Designing an antibody against an SOS-response transcriptional repressor

The target is an SOS-response transcriptional repressor, possibly just one domain of it: MPYLNLKGEMAKRNVHIEDISKLLDLHRNSVANKINGKSSFSISEAFKIRNAFFAGEDIEYLFKKE

The starting antibody Fv, its heavy chain (HC) and light chain (LC) each numbered sequentially: VH: EVQLVESGGGLVQPGGSLRLSCAASGFTSKLIQDHWVRQAPGKGLEWVASISTFFDEISYADSVKGRFTISADTSKNTAYLQMNSLRAEDTAVYYCARAIIWSEYDLAMDYWGQGTLVTVSS VL: DIQMTQSPSSLSASVGDRVTITCRASQSISSYLAWYQQKPGKAPKLLIYSASSLQSGVPSRFSGSRSGTDFTLTISSLQPEDFATYYCQQSYSDVITFGQGTKVEIK

Co-folded model of the target and the binder:
Amino acid sequence: MPYLNLKGEMAKRNVHIEDISKLLDLHRNSVANKINGKSSFSISEAFKIRNAFFAGEDIEYLFKKE
Amino acid sequence: EVQLVESGGGLVQPGGSLRLSCAASGFTSKLIQDHWVRQAPGKGLEWVASISTFFDEISYADSVKGRFTISADTSKNTAYLQMNSLRAEDTAVYYCARAIIWSEYDLAMDYWGQGTLVTVSS
Amino acid sequence: DIQMTQSPSSLSASVGDRVTITCRASQSISSYLAWYQQKPGKAPKLLIYSASSLQSGVPSRFSGSRSGTDFTLTISSLQPEDFATYYCQQSYSDVITFGQGTKVEIK
């Protein structure tokens, strides 16, 4: 299941897959797979993303799967 | 108020199976990690397995991989440990513990049950 | 796996003594370290999380510190209820490990 809230917040703040790829030191395809729900973000990855690009947002909201 | 209650321990022969339950009550956060930690008689603490259903994360100690399965039923706020192919060295008190995930660094096990004894003996 | 080496394995002390227990990680674990107290027949109890943060309800005589891969639990003035076994635990890896424990006994 994709991370729909994360995708929406990325769009609102103009955060791209490449930005997350650089943050996590992962290939763009790996990040795309996680965002689309083909694999999952870890606890560490979720907190790094929130702290870097989405300060003030709840982890539960951002990483809820739909 | 907040509680973790283990059940399902007992005496079992080598090669047998046992299923432990950890019923949680009084918790409101879904950002949790549930653990099984065991302690053999007179020995220290040994981590066994962890689950976070929110993050779809499961991990196992090497000593139990392929024999034990951790699972959870979020509708019942209960974690389980299915133990197969039991060995004498699995004899221990089994604790469930819960970490509330506050930050990347705050993954400590805040809450513990009182333990359930598993004895694997002929 | 990340090895957590505690020292000493045991110690004897008197009420009022300052007690120091050390835990060394085999690699950097940042501040992903917790300290637990366990009394015989009881579940462990969390004392310190994130290397140095005191858990709610834990007396202020307990403190934790970090220097690189060395972590220290200090009891500033030992009380009768502090005679117990203490464990450190890392959560940097998804393979969690505990130190082997330090038993604090009455002299």

All structures and binding changes described here are computed predictions, and none has been confirmed by measurement.

What happens when HC E57S, HC D106G and LC Y92W are made together? Glu57, in CDR-H2, rests against target Ser42 and Ile43 and hydrogen-bonds to the Ile43 backbone, while Asp106 in CDR-H3 and Tyr92 in CDR-L3 have no lasting contact. Computed binding goes up sharply, making this the running best. HC Ser57 and Gly106 only graze the target, but LC Trp92 lies against target Lys48 and makes backbone hydrogen bonds to Ser44 and Lys48. A broad indole suits a lysine's long stem, although the gain cannot be assigned to one substitution.

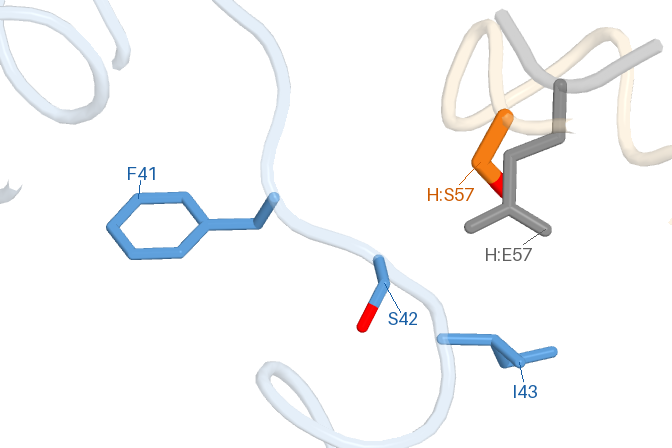
HC E57S near target Phe41, Ser42 and Ile43, with the old side chain gray, the new one orange and target residues blue. Only one of the repeated predictions is pictured each time, with dashes for its possible hydrogen bonds; the description keeps to bonds found in a majority of the models.

How does LC I96W fare, given that Ile96 in CDR-L3 has no steady hold on the target? The mutant ranks lower and is dropped. The tryptophan finds no partner either, and LC Asp94 loses its hydrogen bond to the backbone of target Ser44. The added bulk may disturb the loop without offering anything in return.

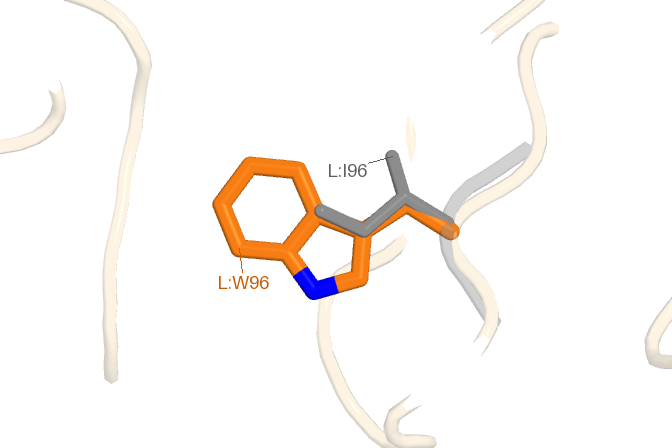
LC I96W, with no target residue close enough to be drawn.

What about HC S57G with HC I101M? Ser57 brushes target residues 41 to 43, and Ile101 in CDR-H3 nestles against target Ile43, Phe47 and Ile59. The pair is expected to hurt. Neither new residue keeps a steady contact, and HC Phe54 leaves target Lys64. Flexible methionine may fit this hydrophobic patch less well than branched isoleucine, though the glycine could also be responsible.

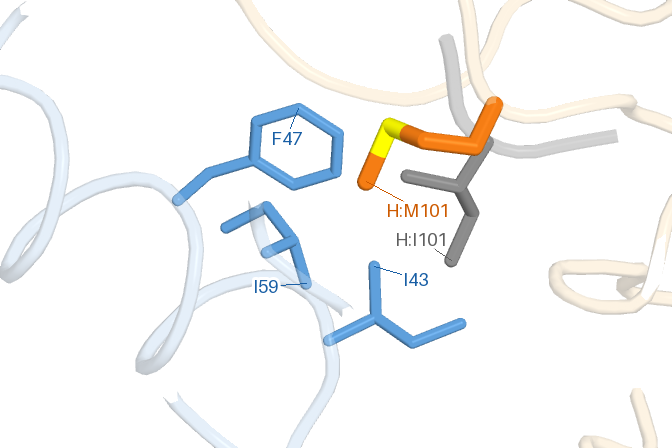
HC I101M beside target Ile43, Phe47 and Ile59.

Where do HC S57R, HC Y105I and LC D94S lead? Ser57 lies lightly on the target, Tyr105 in CDR-H3 skims target Asn51, and Asp94 hydrogen-bonds to target Ser42 and the Ser44 backbone. The predicted effect is strongly negative. No reliable binding arrangement emerges, so new contacts cannot be read. Crowding by arginine and the loss of aspartate's bonds are both plausible causes.

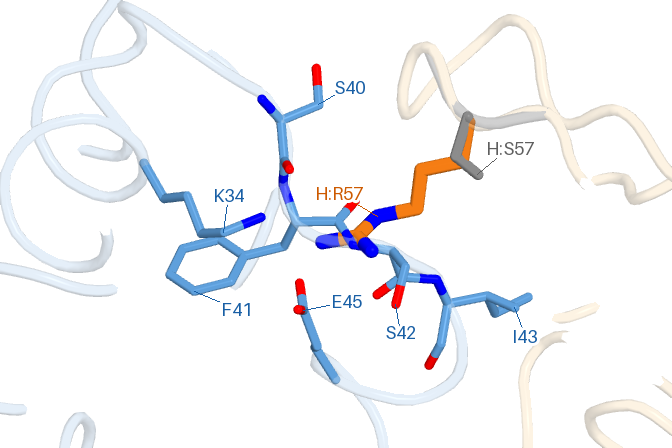
HC S57R, laid onto the earlier design's pose, near target Lys34, Ser40, Phe41, Ser42, Ile43 and Glu45.

What follows from HC I101V plus LC Y32I? Ile101 covers the three hydrophobic target residues, while Tyr32 in CDR-L1 leans on target Phe47 and hydrogen-bonds to Asn51. This mutant ranks far lower. HC Val101 retains target Ile43 and Phe47 but no longer reaches Ile59, and LC Ile32 loses touch with the target. Isoleucine has neither tyrosine's ring nor its hydroxyl, so both substitutions probably cost something.

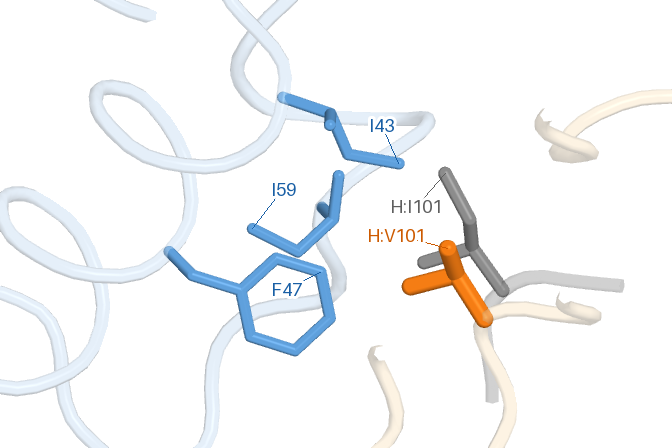
HC I101V with target Ile43, Phe47 and Ile59.

How do HC F55N and HC G106H affect the complex? Phe55 in CDR-H2 sits against target Ile43, Ala46, Ile59 and Phe63, with a backbone hydrogen bond to Ser40, and Gly106 just reaches target Phe47. They are predicted to diminish binding greatly, leaving the antibody's placement uncertain. Polar asparagine is likely a poor match for such hydrophobic surroundings, and histidine may lack room.

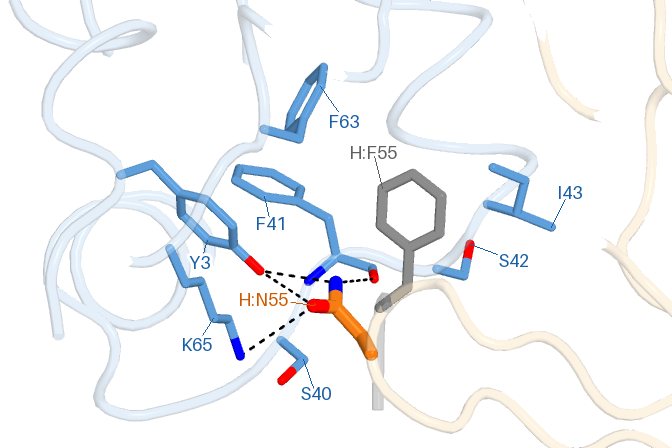
HC F55N among target residues including Phe41, Ile43 and Phe63.

What comes of HC S103W, HC G106F and LC D94Y? Ser103 in CDR-H3 grazes target Phe47 and Arg50, Gly106 grazes Phe47, and Asp94 bonds to target Ser42 and Ser44. Computed binding falls steeply, and the complex cannot be modelled with confidence. Three large rings may be more than this space can hold.

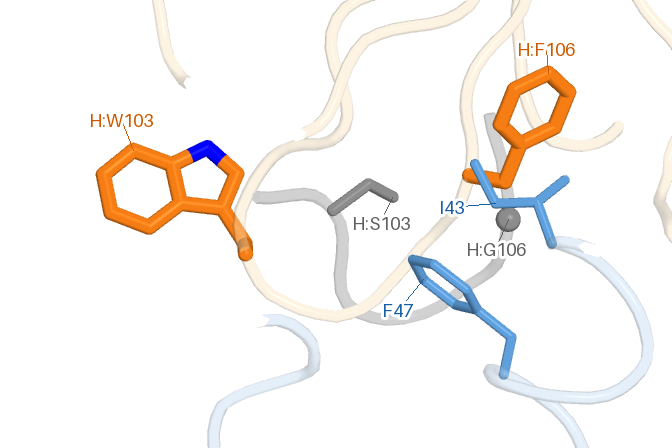
HC S103W and G106F near target Ile43 and Phe47.

What does HC D56F do on its own? Asp56 in CDR-H2 forms a salt bridge with target Lys65. The substitution is expected to hurt. Phenylalanine makes no lasting contact, and although LC Tyr32 gains a hydrogen bond to the target's Phe47 backbone, the lost charge pair probably matters more.

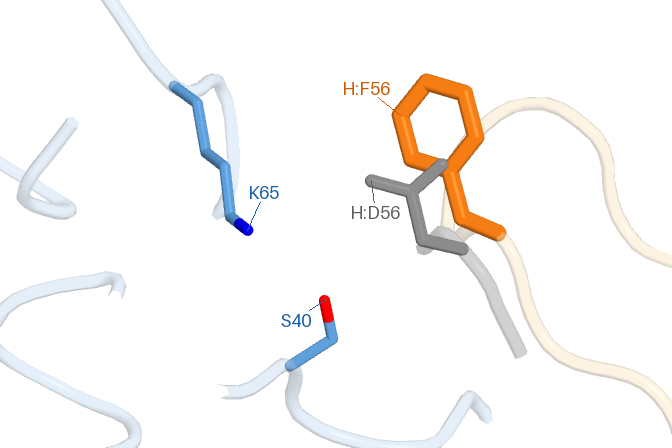
HC D56F with target Ser40 and Lys65.

And HC Y105N combined with LC D94K? Tyr105 has only a glancing contact with target Asn51, whereas Asp94 bonds to target Ser42 and Ser44. The mutant ranks much lower and has no dependable docked structure. Lysine cannot accept hydrogen bonds as aspartate does, which may contribute, but its effect is not isolated.

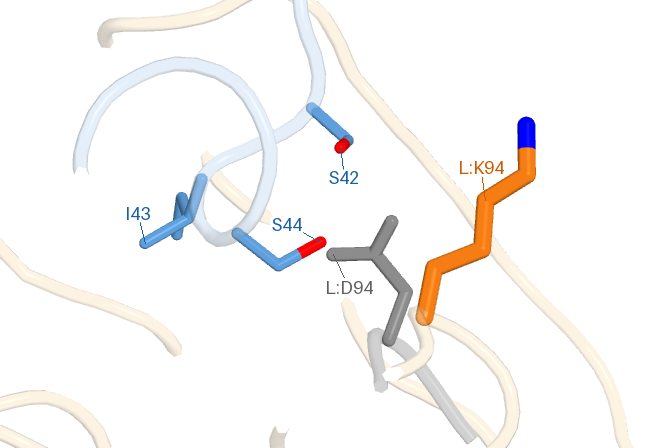
LC D94K near target Ser42, Ile43 and Ser44.

What is the effect of HC S103W with LC W92E? Ser103 lightly meets target Phe47 and Arg50, while Trp92 lies along target Lys48 and bonds through its backbone to Ser44 and Lys48. The prediction is strongly negative, again with no trustworthy placement. Glutamate could in principle pair with the lysine, but it gives up the indole's surface, and tryptophan may crowd HC position 103.

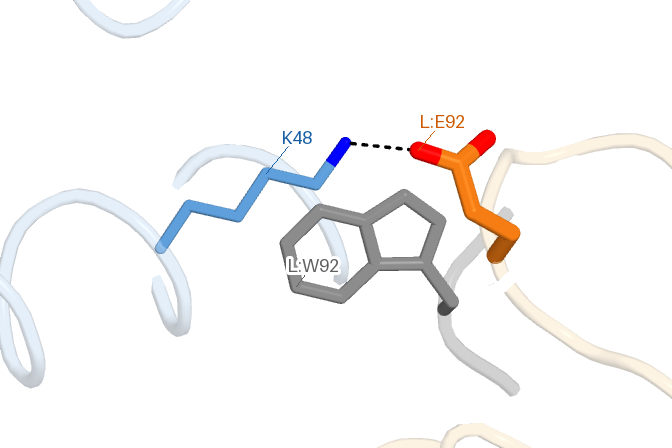
LC W92E beside target Lys48.

How do HC F55L and HC S103G compare with the running best? Phe55 occupies the hydrophobic surface around target Ile43 and Phe63, and Ser103 skims target Phe47 and Arg50. They are predicted to boost binding, and the mutant becomes the running best. HC Leu55 keeps Ile43 and Phe63 but gives up phenylalanine's other contacts, while HC Gly103 touches as lightly as serine did. The contacts do not explain the gain, though smaller residues may let the loops settle more easily.

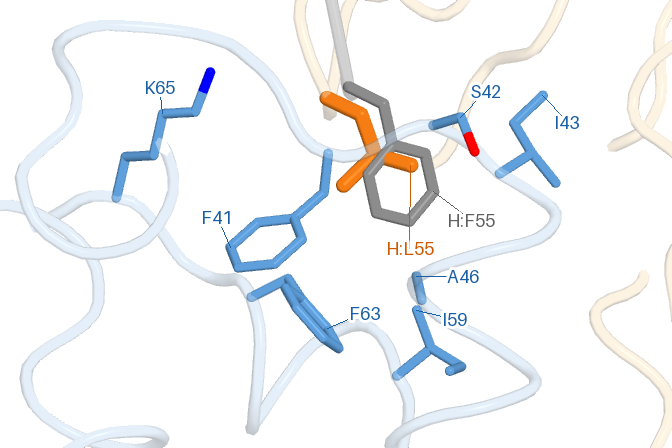
HC F55L among target residues including Ile43, Ala46, Ile59 and Phe63.

What about HC W102Y and HC Y105E, both in CDR-H3? Trp102 rests on target Ile59, and Tyr105 brushes target Asn51. Computed binding goes down. HC Tyr102 has no steady contact, and HC Glu105 merely grazes target Phe47. HC Ile101 and Leu107 pick up hydrophobic contacts, apparently too little to offset the smaller ring, the added charge or both.

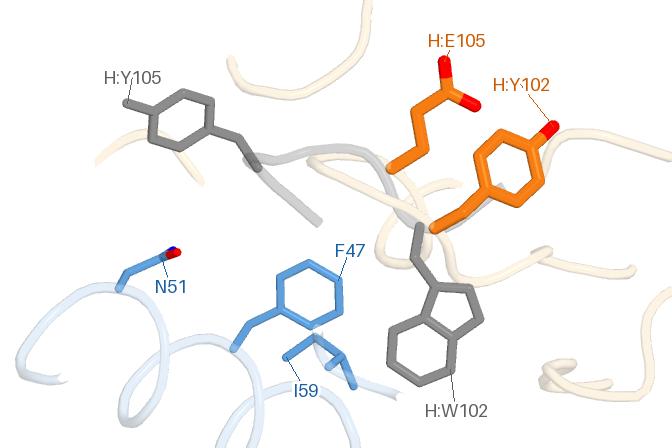
HC W102Y and Y105E near target Phe47, Asn51 and Ile59.

What does LC I96W do in the present background, where Ile96 still has no steady partner? This time it is expected to help, and it joins the running best. LC Trp96 hydrogen-bonds to target Ser44, although LC Trp92 and Asp94 lose their bonds to that residue. HC Ser57 gains a hydrogen bond to the target's Phe41 backbone, HC Ile101 meets Ile43, and HC Glu104 forms a salt bridge with Arg50. The intervening HC F55L and S103G may allow a fit in which the indole can reach the target, so a substitution's value depends on its context.

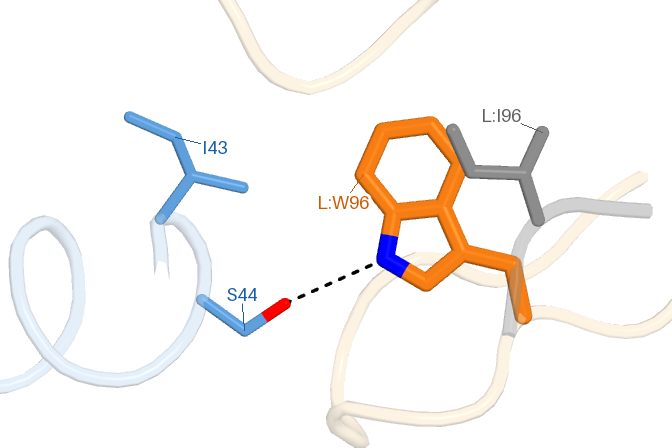
LC I96W with target Ile43 and Ser44.

How does HC S57N fare, with Ser57 now bonded to the target's Phe41 backbone? Predicted binding is about unchanged, so serine stays. Asparagine instead hydrogen-bonds to target Ser40 and rests against Phe41 and Ser42, seemingly an even trade between two compact polar residues.

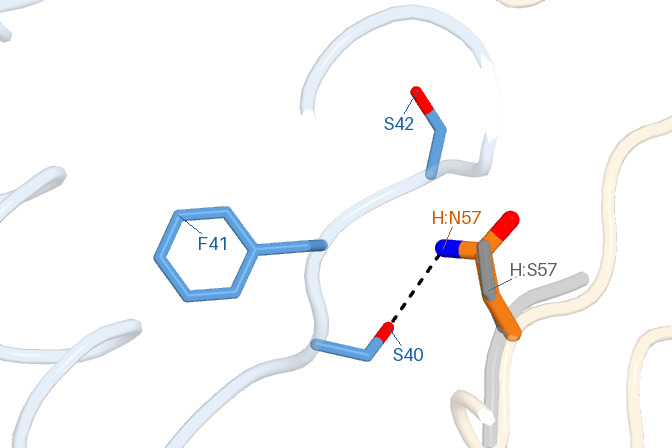
HC S57N beside target Ser40, Phe41 and Ser42.

What happens with HC F54L, HC Y105T and LC S93T? Phe54 in CDR-H2 spans target Glu60, Phe63 and Lys64, Tyr105 grazes target Phe47, and Ser93 in CDR-L3 makes a backbone hydrogen bond to target Ser44. The mutant ranks lower. LC Thr93 preserves that bond, but HC Leu54 holds only Phe63, HC Thr105 loses contact, and HC Gly103 loses a backbone bond to target Arg50. Losing the two aromatic rings is a likely cause.

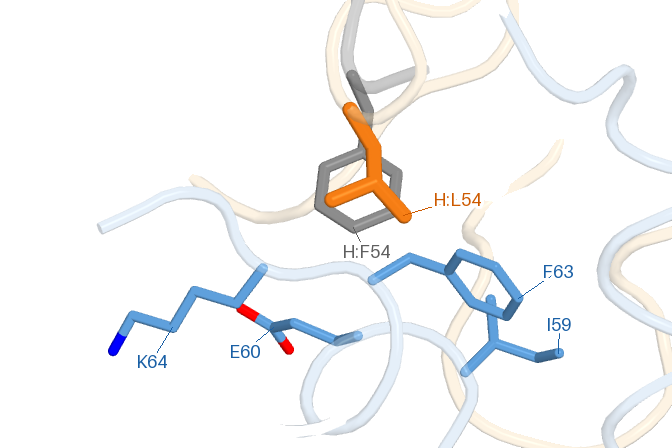
HC F54L with target Ile59, Glu60, Phe63 and Lys64.

The best design overall carries HC F55L, E57S, S103G and D106G with LC Y92W and I96W. It ranks far higher than the start and has a confidently modelled interface.

Its sequence is: VH: EVQLVESGGGLVQPGGSLRLSCAASGFTSKLIQDHWVRQAPGKGLEWVASISTFLDSISYADSVKGRFTISADTSKNTAYLQMNSLRAEDTAVYYCARAIIWGEYGLAMDYWGQGTLVTVSS VL: DIQMTQSPSSLSASVGDRVTITCRASQSISSYLAWYQQKPGKAPKLLIYSASSLQSGVPSRFSGSRSGTDFTLTISSLQPEDFATYYCQQSWSDVWTFGQGTKVEIK

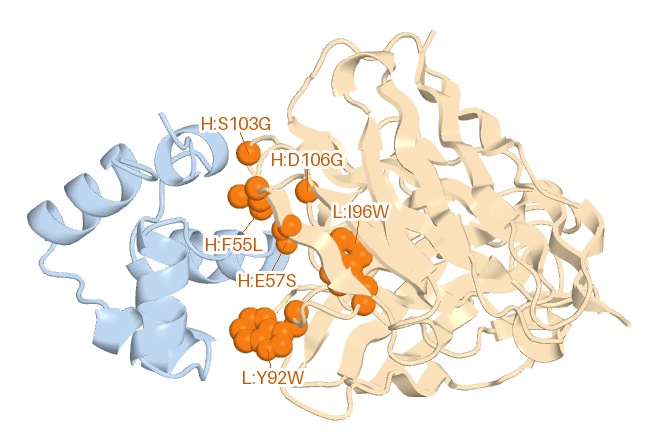
The whole final complex, with the target pale blue, the binder pale orange and side chains that differ from the start as orange spheres.

The predictions favor a binder that covers the target's hydrophobic Ile43, Phe47, Ile59 and Phe63, here using HC Phe54, Leu55, Ile101 and Leu107. They favor aromatic residues at LC 32 and 92, against target Phe47 and Lys48, and hydrogen-bonding partners for the target's Ser40 to Ser44 stretch: serine or asparagine at HC 57, aspartate at LC 94 and, in a suitable background, tryptophan at LC 96. Acidic HC Asp56 and Glu104 pair with target Lys65 and Arg50.

The predictions disfavor removing the HC Asp56 salt bridge. They also caution against bulk at HC 103 and 106, a polar residue at HC 55, and replacing HC Ile101, HC Tyr105 or LC Asp94, although those substitutions appear only in combinations, so their individual costs remain uncertain.